Fitting a helix against FlbT

A proline, its ring offering a compact nonpolar surface, sits in a helix at this site on FlbT, a flagellum biosynthesis protein from Rhodospirillales. Around it lie helices and loops bearing both hydrophobic and charged side chains. All complexes described here were modeled, and every binding outcome is a prediction drawn from them.

Target sequence: MPLKITLAPEEKIIVNGAVLANAGHPATLTVLNQAQILRGKDILTEAEATSPATRIYFVLQCLYLFPDRAEDYRRAAEGFLADYAAAAPSGTAIVATIVEQLTAGHIYQALRAARKLLAHEKEILAHVSDPA

Starting binder, a 69-residue minibinder: MDIFESEVNGKKIILKFPDFKGSKNKEKYEKWNRNLYRLYVLENEDFTEEEKKEILKRMEEFFKELRKR

A model of the two together, with the target as the first chain:
Amino acid sequence: MPLKITLAPEEKIIVNGAVLANAGHPATLTVLNQAQILRGKDILTEAEATSPATRIYFVLQCLYLFPDRAEDYRRAAEGFLADYAAAAPSGTAIVATIVEQLTAGHIYQALRAARKLLAHEKEILAHVSDPA
Amino acid sequence: MDIFESEVNGKKIILKFPDFKGSKNKEKYEKWNRNLYRLYVLENEDFTEEEKKEILKRMEEFFKELRKR
């Protein structure tokens, strides 16, 4: 099924590793075949990966975008996921979903499931201030 | 290996921190470790919210002492 993407002016997406920016008017694109796509709102920078869940998301993002290096990213993700489940038992079901998707080879679905882990962690950590 | 131990109202918590001697990424790893151990404390059902706040306060002082090394 074709995927339709509406880009606002200056909105960025990553398509198969290439960063595209809409330089003009709002546009709707139809993706006609398989491509690795991340929208700007879904992109996490390395500098933003300062917590267990953001580190997991960043590594899964790298696994999705750079399949040539999949072995290193997969191993890192598995370790970080285990660490998260040990630290935050209330997130175990979310971790299990991510691991299931990784085991099935569904990297994009694993990345999408990790968004729930980001939200879960944010709720827990809202009870503390970051040191500045 | 650095070890944080605390006891509040007769309940103990023990957390172990890796030693990152000489690492160029020391600050990043310390931030990640701090957030991981915050999860351990905040998710611990044996402690009340007040007890968690006290443990987190003691843990921050422990991290400050580690940075002096």

The binder met the target with its first helix, where Trp32, Leu36 and Leu39 lay against that proline, the target's Pro52. Each mutant was compared with the baseline, the best design up to that point. Edited residues always belong to the binder, and their contact partners to the target.

Arg34Met/Leu42Glu was predicted to destabilize the complex greatly, and no reliable pose emerged. Arg34 had lacked a steady partner, whereas Leu42 had rested on the target's Ile124 and Leu125. Placing a charge against that hydrophobic pair was the likelier problem.

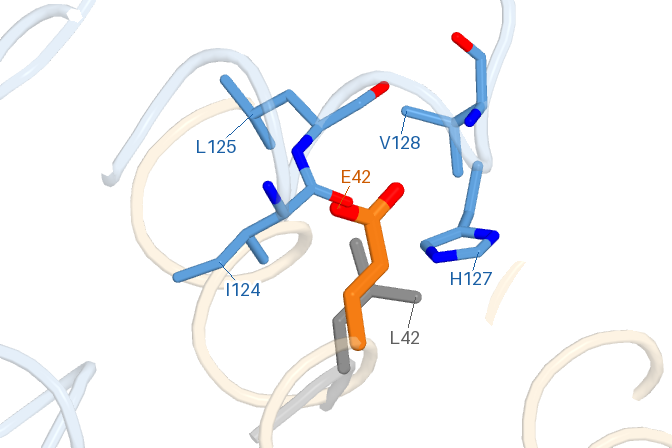
Leu42Glu near target Ile124 and Leu125, with the old side chain gray, the new one orange and target residues blue. Dashes in these pictures mark polar contacts in a single prediction; the text follows the consensus of the predictions, so the two can differ.

Asn35Leu/Glu49Lys was more likely to bind, by the model, and became the baseline. Asn35 had hydrogen-bonded to the backbone of target Thr50 and touched Ser51 and Leu125. Leucine gave up the bond and lay against Ser51 and Pro52, whose ring plausibly suited a nonpolar neighbor. Position 49, in the second helix, had no lasting contact either way, though its contribution was not tested separately.

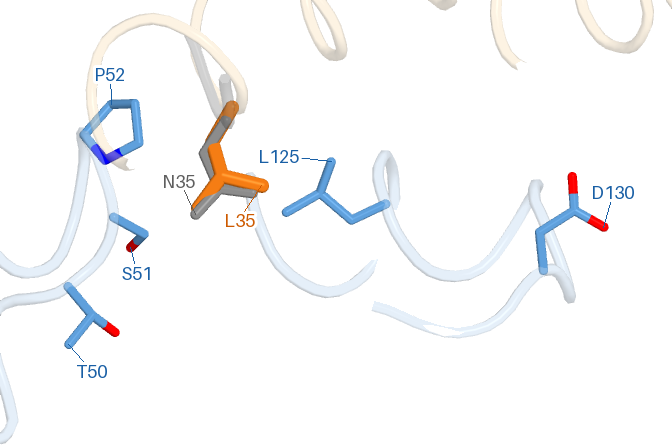
Asn35Leu beside target Thr50, Ser51 and Pro52.

Lys28Leu/Glu43Asp was predicted to destabilize the complex. Lys28 had formed a salt bridge and a backbone hydrogen bond with target Glu46; leucine could make neither and only grazed Arg55. The shorter Asp43 kept glutamate's hydrogen bonds to Ser90 but lost touch with Pro89. Either loss could have mattered.

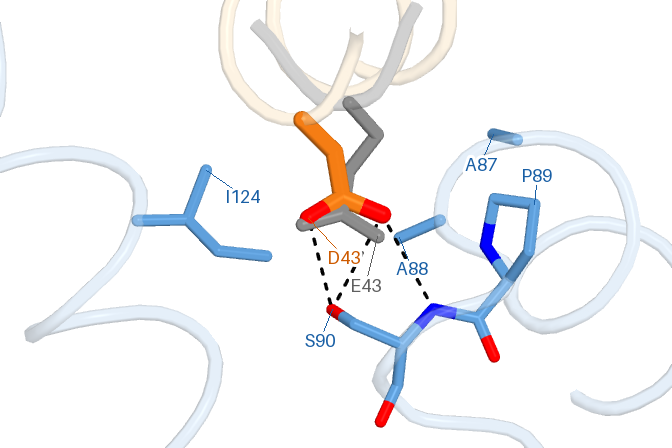
Glu43Asp beside target Pro89, Ser90 and Ile124.

Trp32Tyr/Asn33Tyr was predicted to stabilize the complex and was carried forward. Trp32 had lain along the target's Ala49, Thr50, Ser51 and Arg55, bonding to the Ala49 backbone. Tyrosine instead met Pro52, Arg55, Phe80 and Asp83, with a hydrogen bond to Asp83. A ring with a polar tip seemed well matched to this mixed surface. Position 33 formed no steady contact before or after.

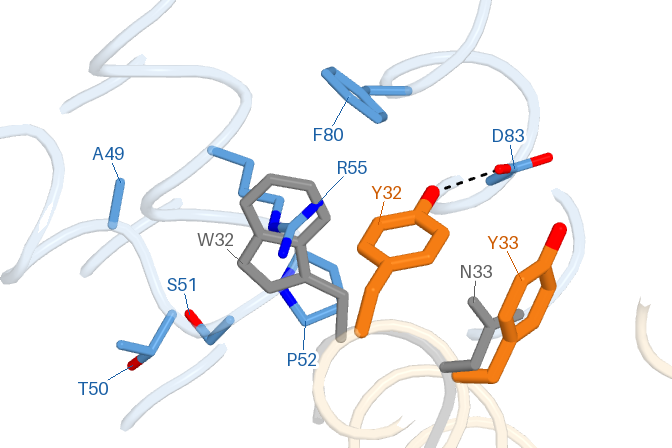
Trp32Tyr/Asn33Tyr with target Pro52, Arg55, Phe80 and Asp83.

Lys31Glu/Leu42Ile made binding more likely, by the model, and gave the next baseline. Position 31 went from resting on target Thr50 to merely brushing it, while isoleucine kept leucine's partners, Ile124, Leu125 and Val128. These contacts did not explain the gain.

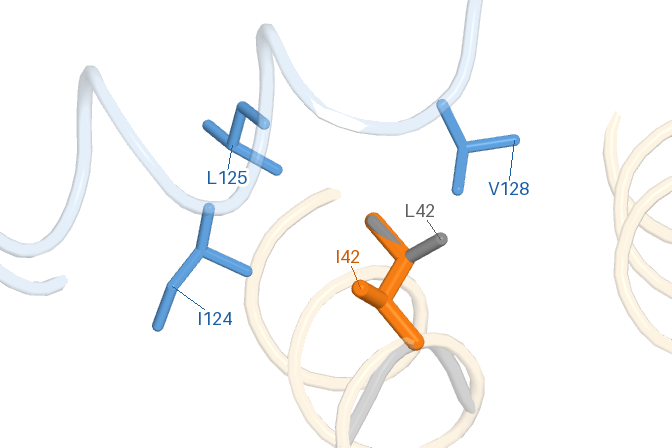
Leu42Ile against target Ile124, Leu125 and Val128.

With Arg38Phe/Leu39Ala, the model found binding far less likely and could not place the binder with confidence. Arg38 had only skimmed target Leu125, but Leu39 had sat among Pro52, Tyr84, Glu121, Ile124 and Leu125. Alanine's methyl group was probably too small to fill that space.

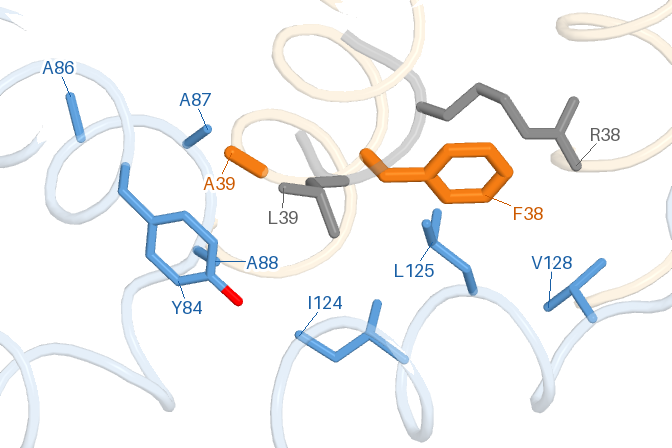
Arg38Phe/Leu39Ala near target Tyr84, Ile124 and Leu125.

Tyr40Trp/Lys53Ser left predicted stability about unchanged, so the baseline stood. Either ring at position 40 leaned on target Ala87, and the larger one found no new partner. Neither residue at position 53 held a steady contact.

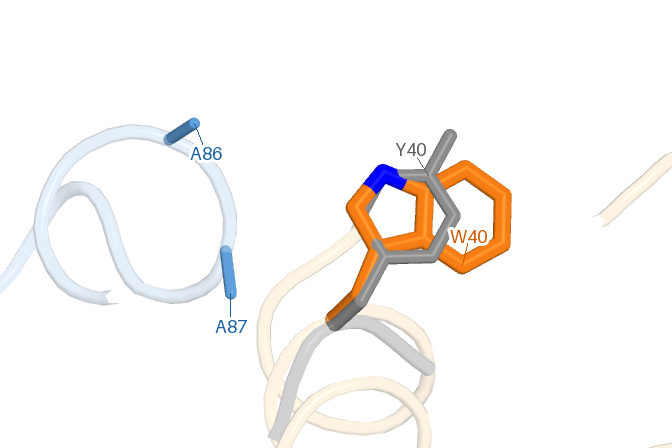
Tyr40Trp beside target Ala86 and Ala87.

Lys28Asn/Leu36Phe was less likely to bind, by the model. Asparagine lost the lysine's hydrogen bond to the backbone of target Glu46. Phe36 kept leucine's partners, Pro52, Asp83 and Ala87, but the binder's Tyr32 lost both Phe80 and Asp83. The bulkier ring may have crowded its neighbor one helical turn away.

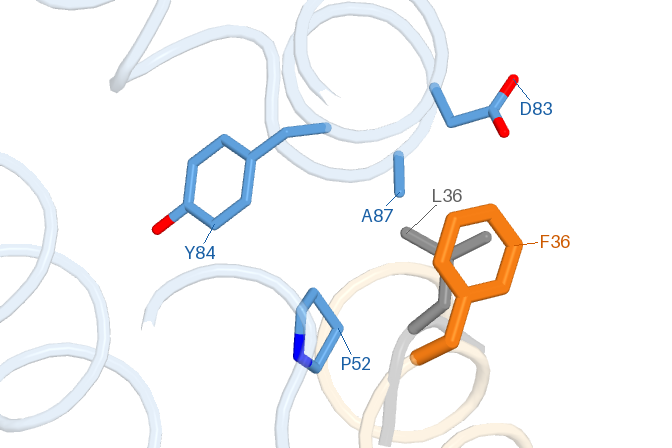
Leu36Phe among target Pro52, Asp83 and Ala87.

For Glu31Ile/Glu60Ala, the prediction was a strongly destabilized complex with no dependable pose. Glu31 had only brushed target Thr50, and Glu60, in the second helix, had no steady partner, so the contacts offered no explanation. Both edits removed a negative charge, which might have affected the binder's own fold or its overall electrostatics.

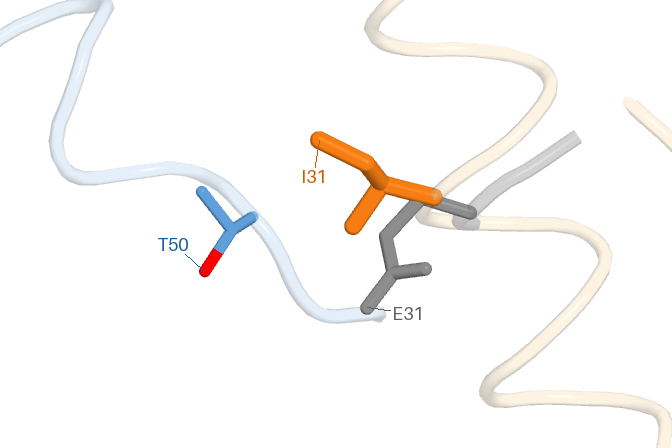
Glu31Ile next to target Thr50.

Tyr29Trp/Arg34Val was about as likely to bind as the baseline, by the model, and was not kept. Tyr29 had grazed target Arg55, whereas tryptophan reached Phe80, with no net benefit. Position 34 again stayed clear of the target, and its tolerance of valine supported the suspicion that Leu42Glu had caused the earlier loss.

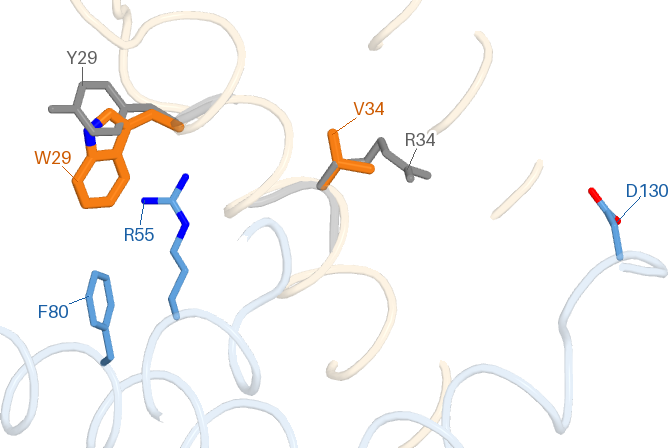
Tyr29Trp/Arg34Val with target Arg55, Phe80 and Asp130.

Leu39Met/Glu43Met was predicted to destabilize the complex severely, leaving the binder's position uncertain. Glu43 had lain against target Ala88, Pro89 and Ile124 and hydrogen-bonded to Ser90 and its backbone, bonds that methionine was ill-equipped to replace. At position 39, a flexible chain may also have filled the hollow by Tyr84 less well than branched leucine.

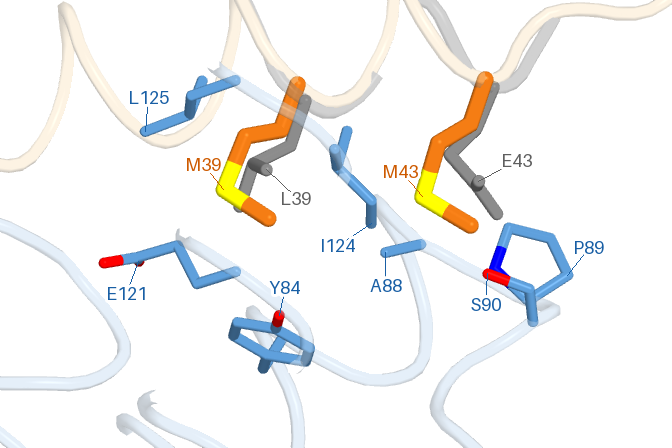
Leu39Met/Glu43Met near target Tyr84, Ser90 and Ile124.

Lys28Tyr/Glu31Tyr was much less likely to bind, by the model, and yielded no trustworthy pose. Large rings replaced the lysine that had reached target Glu46 and the glutamate beside Thr50. This edge of the site may have favored flexible, charged side chains.

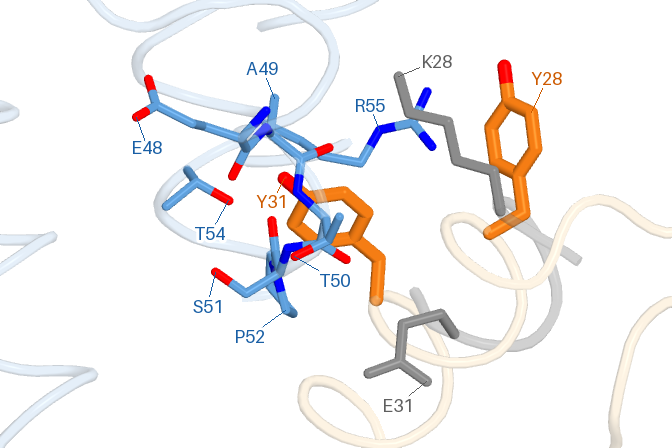
Lys28Tyr/Glu31Tyr near target Thr50 and Arg55.

Tyr32Gln/Glu60Gln brought a large predicted destabilization, without a well-defined complex. Glutamine can form hydrogen bonds, but it lacked the ring that Tyr32 had set against target Pro52, Arg55 and Phe80. That was a plausible cause, although the noncontacting Glu60 had now been replaced in two mutants that fared very poorly.

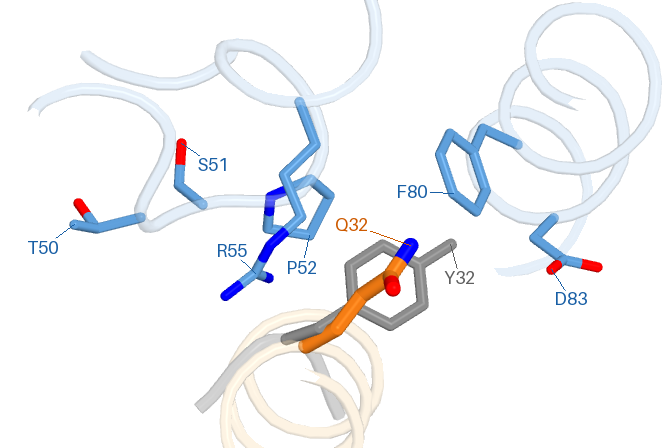
Tyr32Gln near target Pro52, Phe80 and Asp83.

By the model, Lys28Ile/Leu35Met was far less likely to bind, and its pose was unresolved. Isoleucine could not supply the lysine's hydrogen bond to target Glu46, and the longer methionine may have fitted Ser51 and Pro52 less neatly than leucine had.

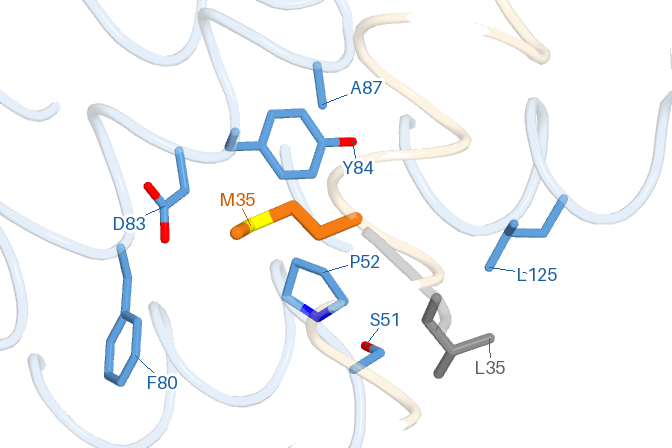
Leu35Met beside target Ser51 and Pro52.

Ile42Lys/Glu43Gln was predicted to destabilize the complex heavily, with no convincing placement of the binder. Lysine put a charge where isoleucine had covered target Ile124, Leu125 and Val128. Since glutamate there had also accompanied a large loss, this patch probably disfavored either sign of charge. Glutamine meanwhile removed the carboxylate that had bonded to Ser90.

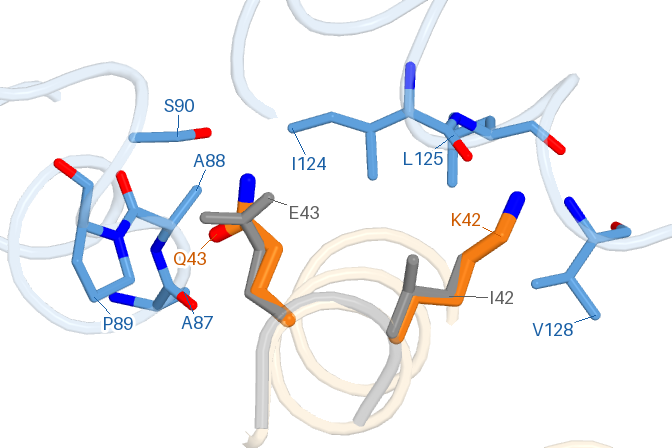
Ile42Lys/Glu43Gln near target Ser90, Ile124 and Leu125.

Leu35Ile/Leu36Ile lowered the likelihood of binding, by the model. Both isoleucines kept the leucines' partners, and Ile35 added target Leu125, but the binder's Leu39 lost contact with Pro52. Branching nearer the backbone may have altered how the helix settled against the proline.

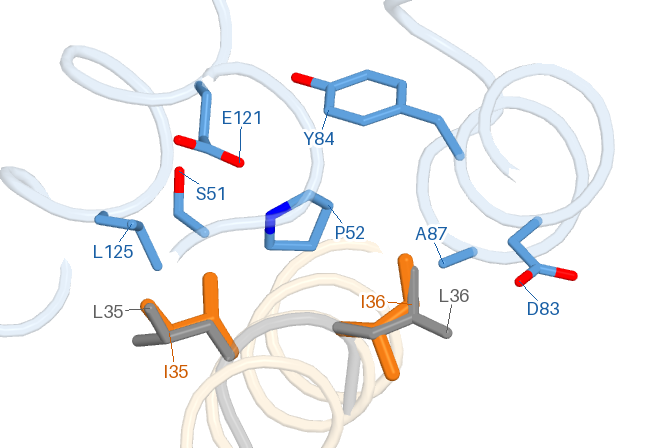
Leu35Ile/Leu36Ile around target Ser51, Pro52 and Ala87.

The best design overall therefore carried Lys31Glu/Trp32Tyr/Asn33Tyr/Asn35Leu/Leu42Ile/Glu49Lys. By the model, it was far more likely to bind than the starting binder, and its interface was predicted with confidence.

Final binder: MDIFESEVNGKKIILKFPDFKGSKNKEKYEEYYRLLYRLYVIENEDFTKEEKKEILKRMEEFFKELRKR

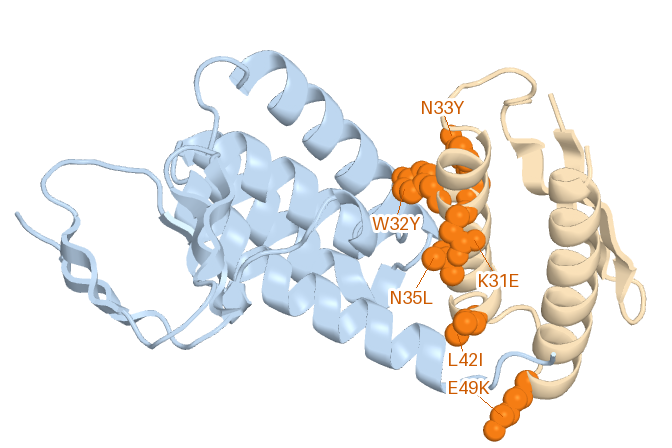
The whole final complex, with the target pale blue, the binder pale orange and side chains that differ from the start as orange spheres.

Because edits came in pairs, the preferences at single positions remained inferences. The predictions favored a helix with a hydrophobic center: leucines at binder positions 35, 36 and 39 around target Pro52, with Leu39 also reaching Tyr84, Ile124 and Leu125, and Ile42 covering Ile124, Leu125 and Val128. Polar groups flanked that center, with Tyr32 lying on Phe80 and bonding to Asp83, Lys28 reaching the Glu46 backbone, and Glu43 holding Ser90.

Binder positions 29, 34, 40 and 53 tolerated the substitutions in the neutral mutants. The predictions argued against a charge at 42, a nonaromatic residue at 32, reshaping the central leucines, or replacing Lys28 or Glu43. They also counseled caution in removing Glu31 or Glu60, despite how little either touched the target.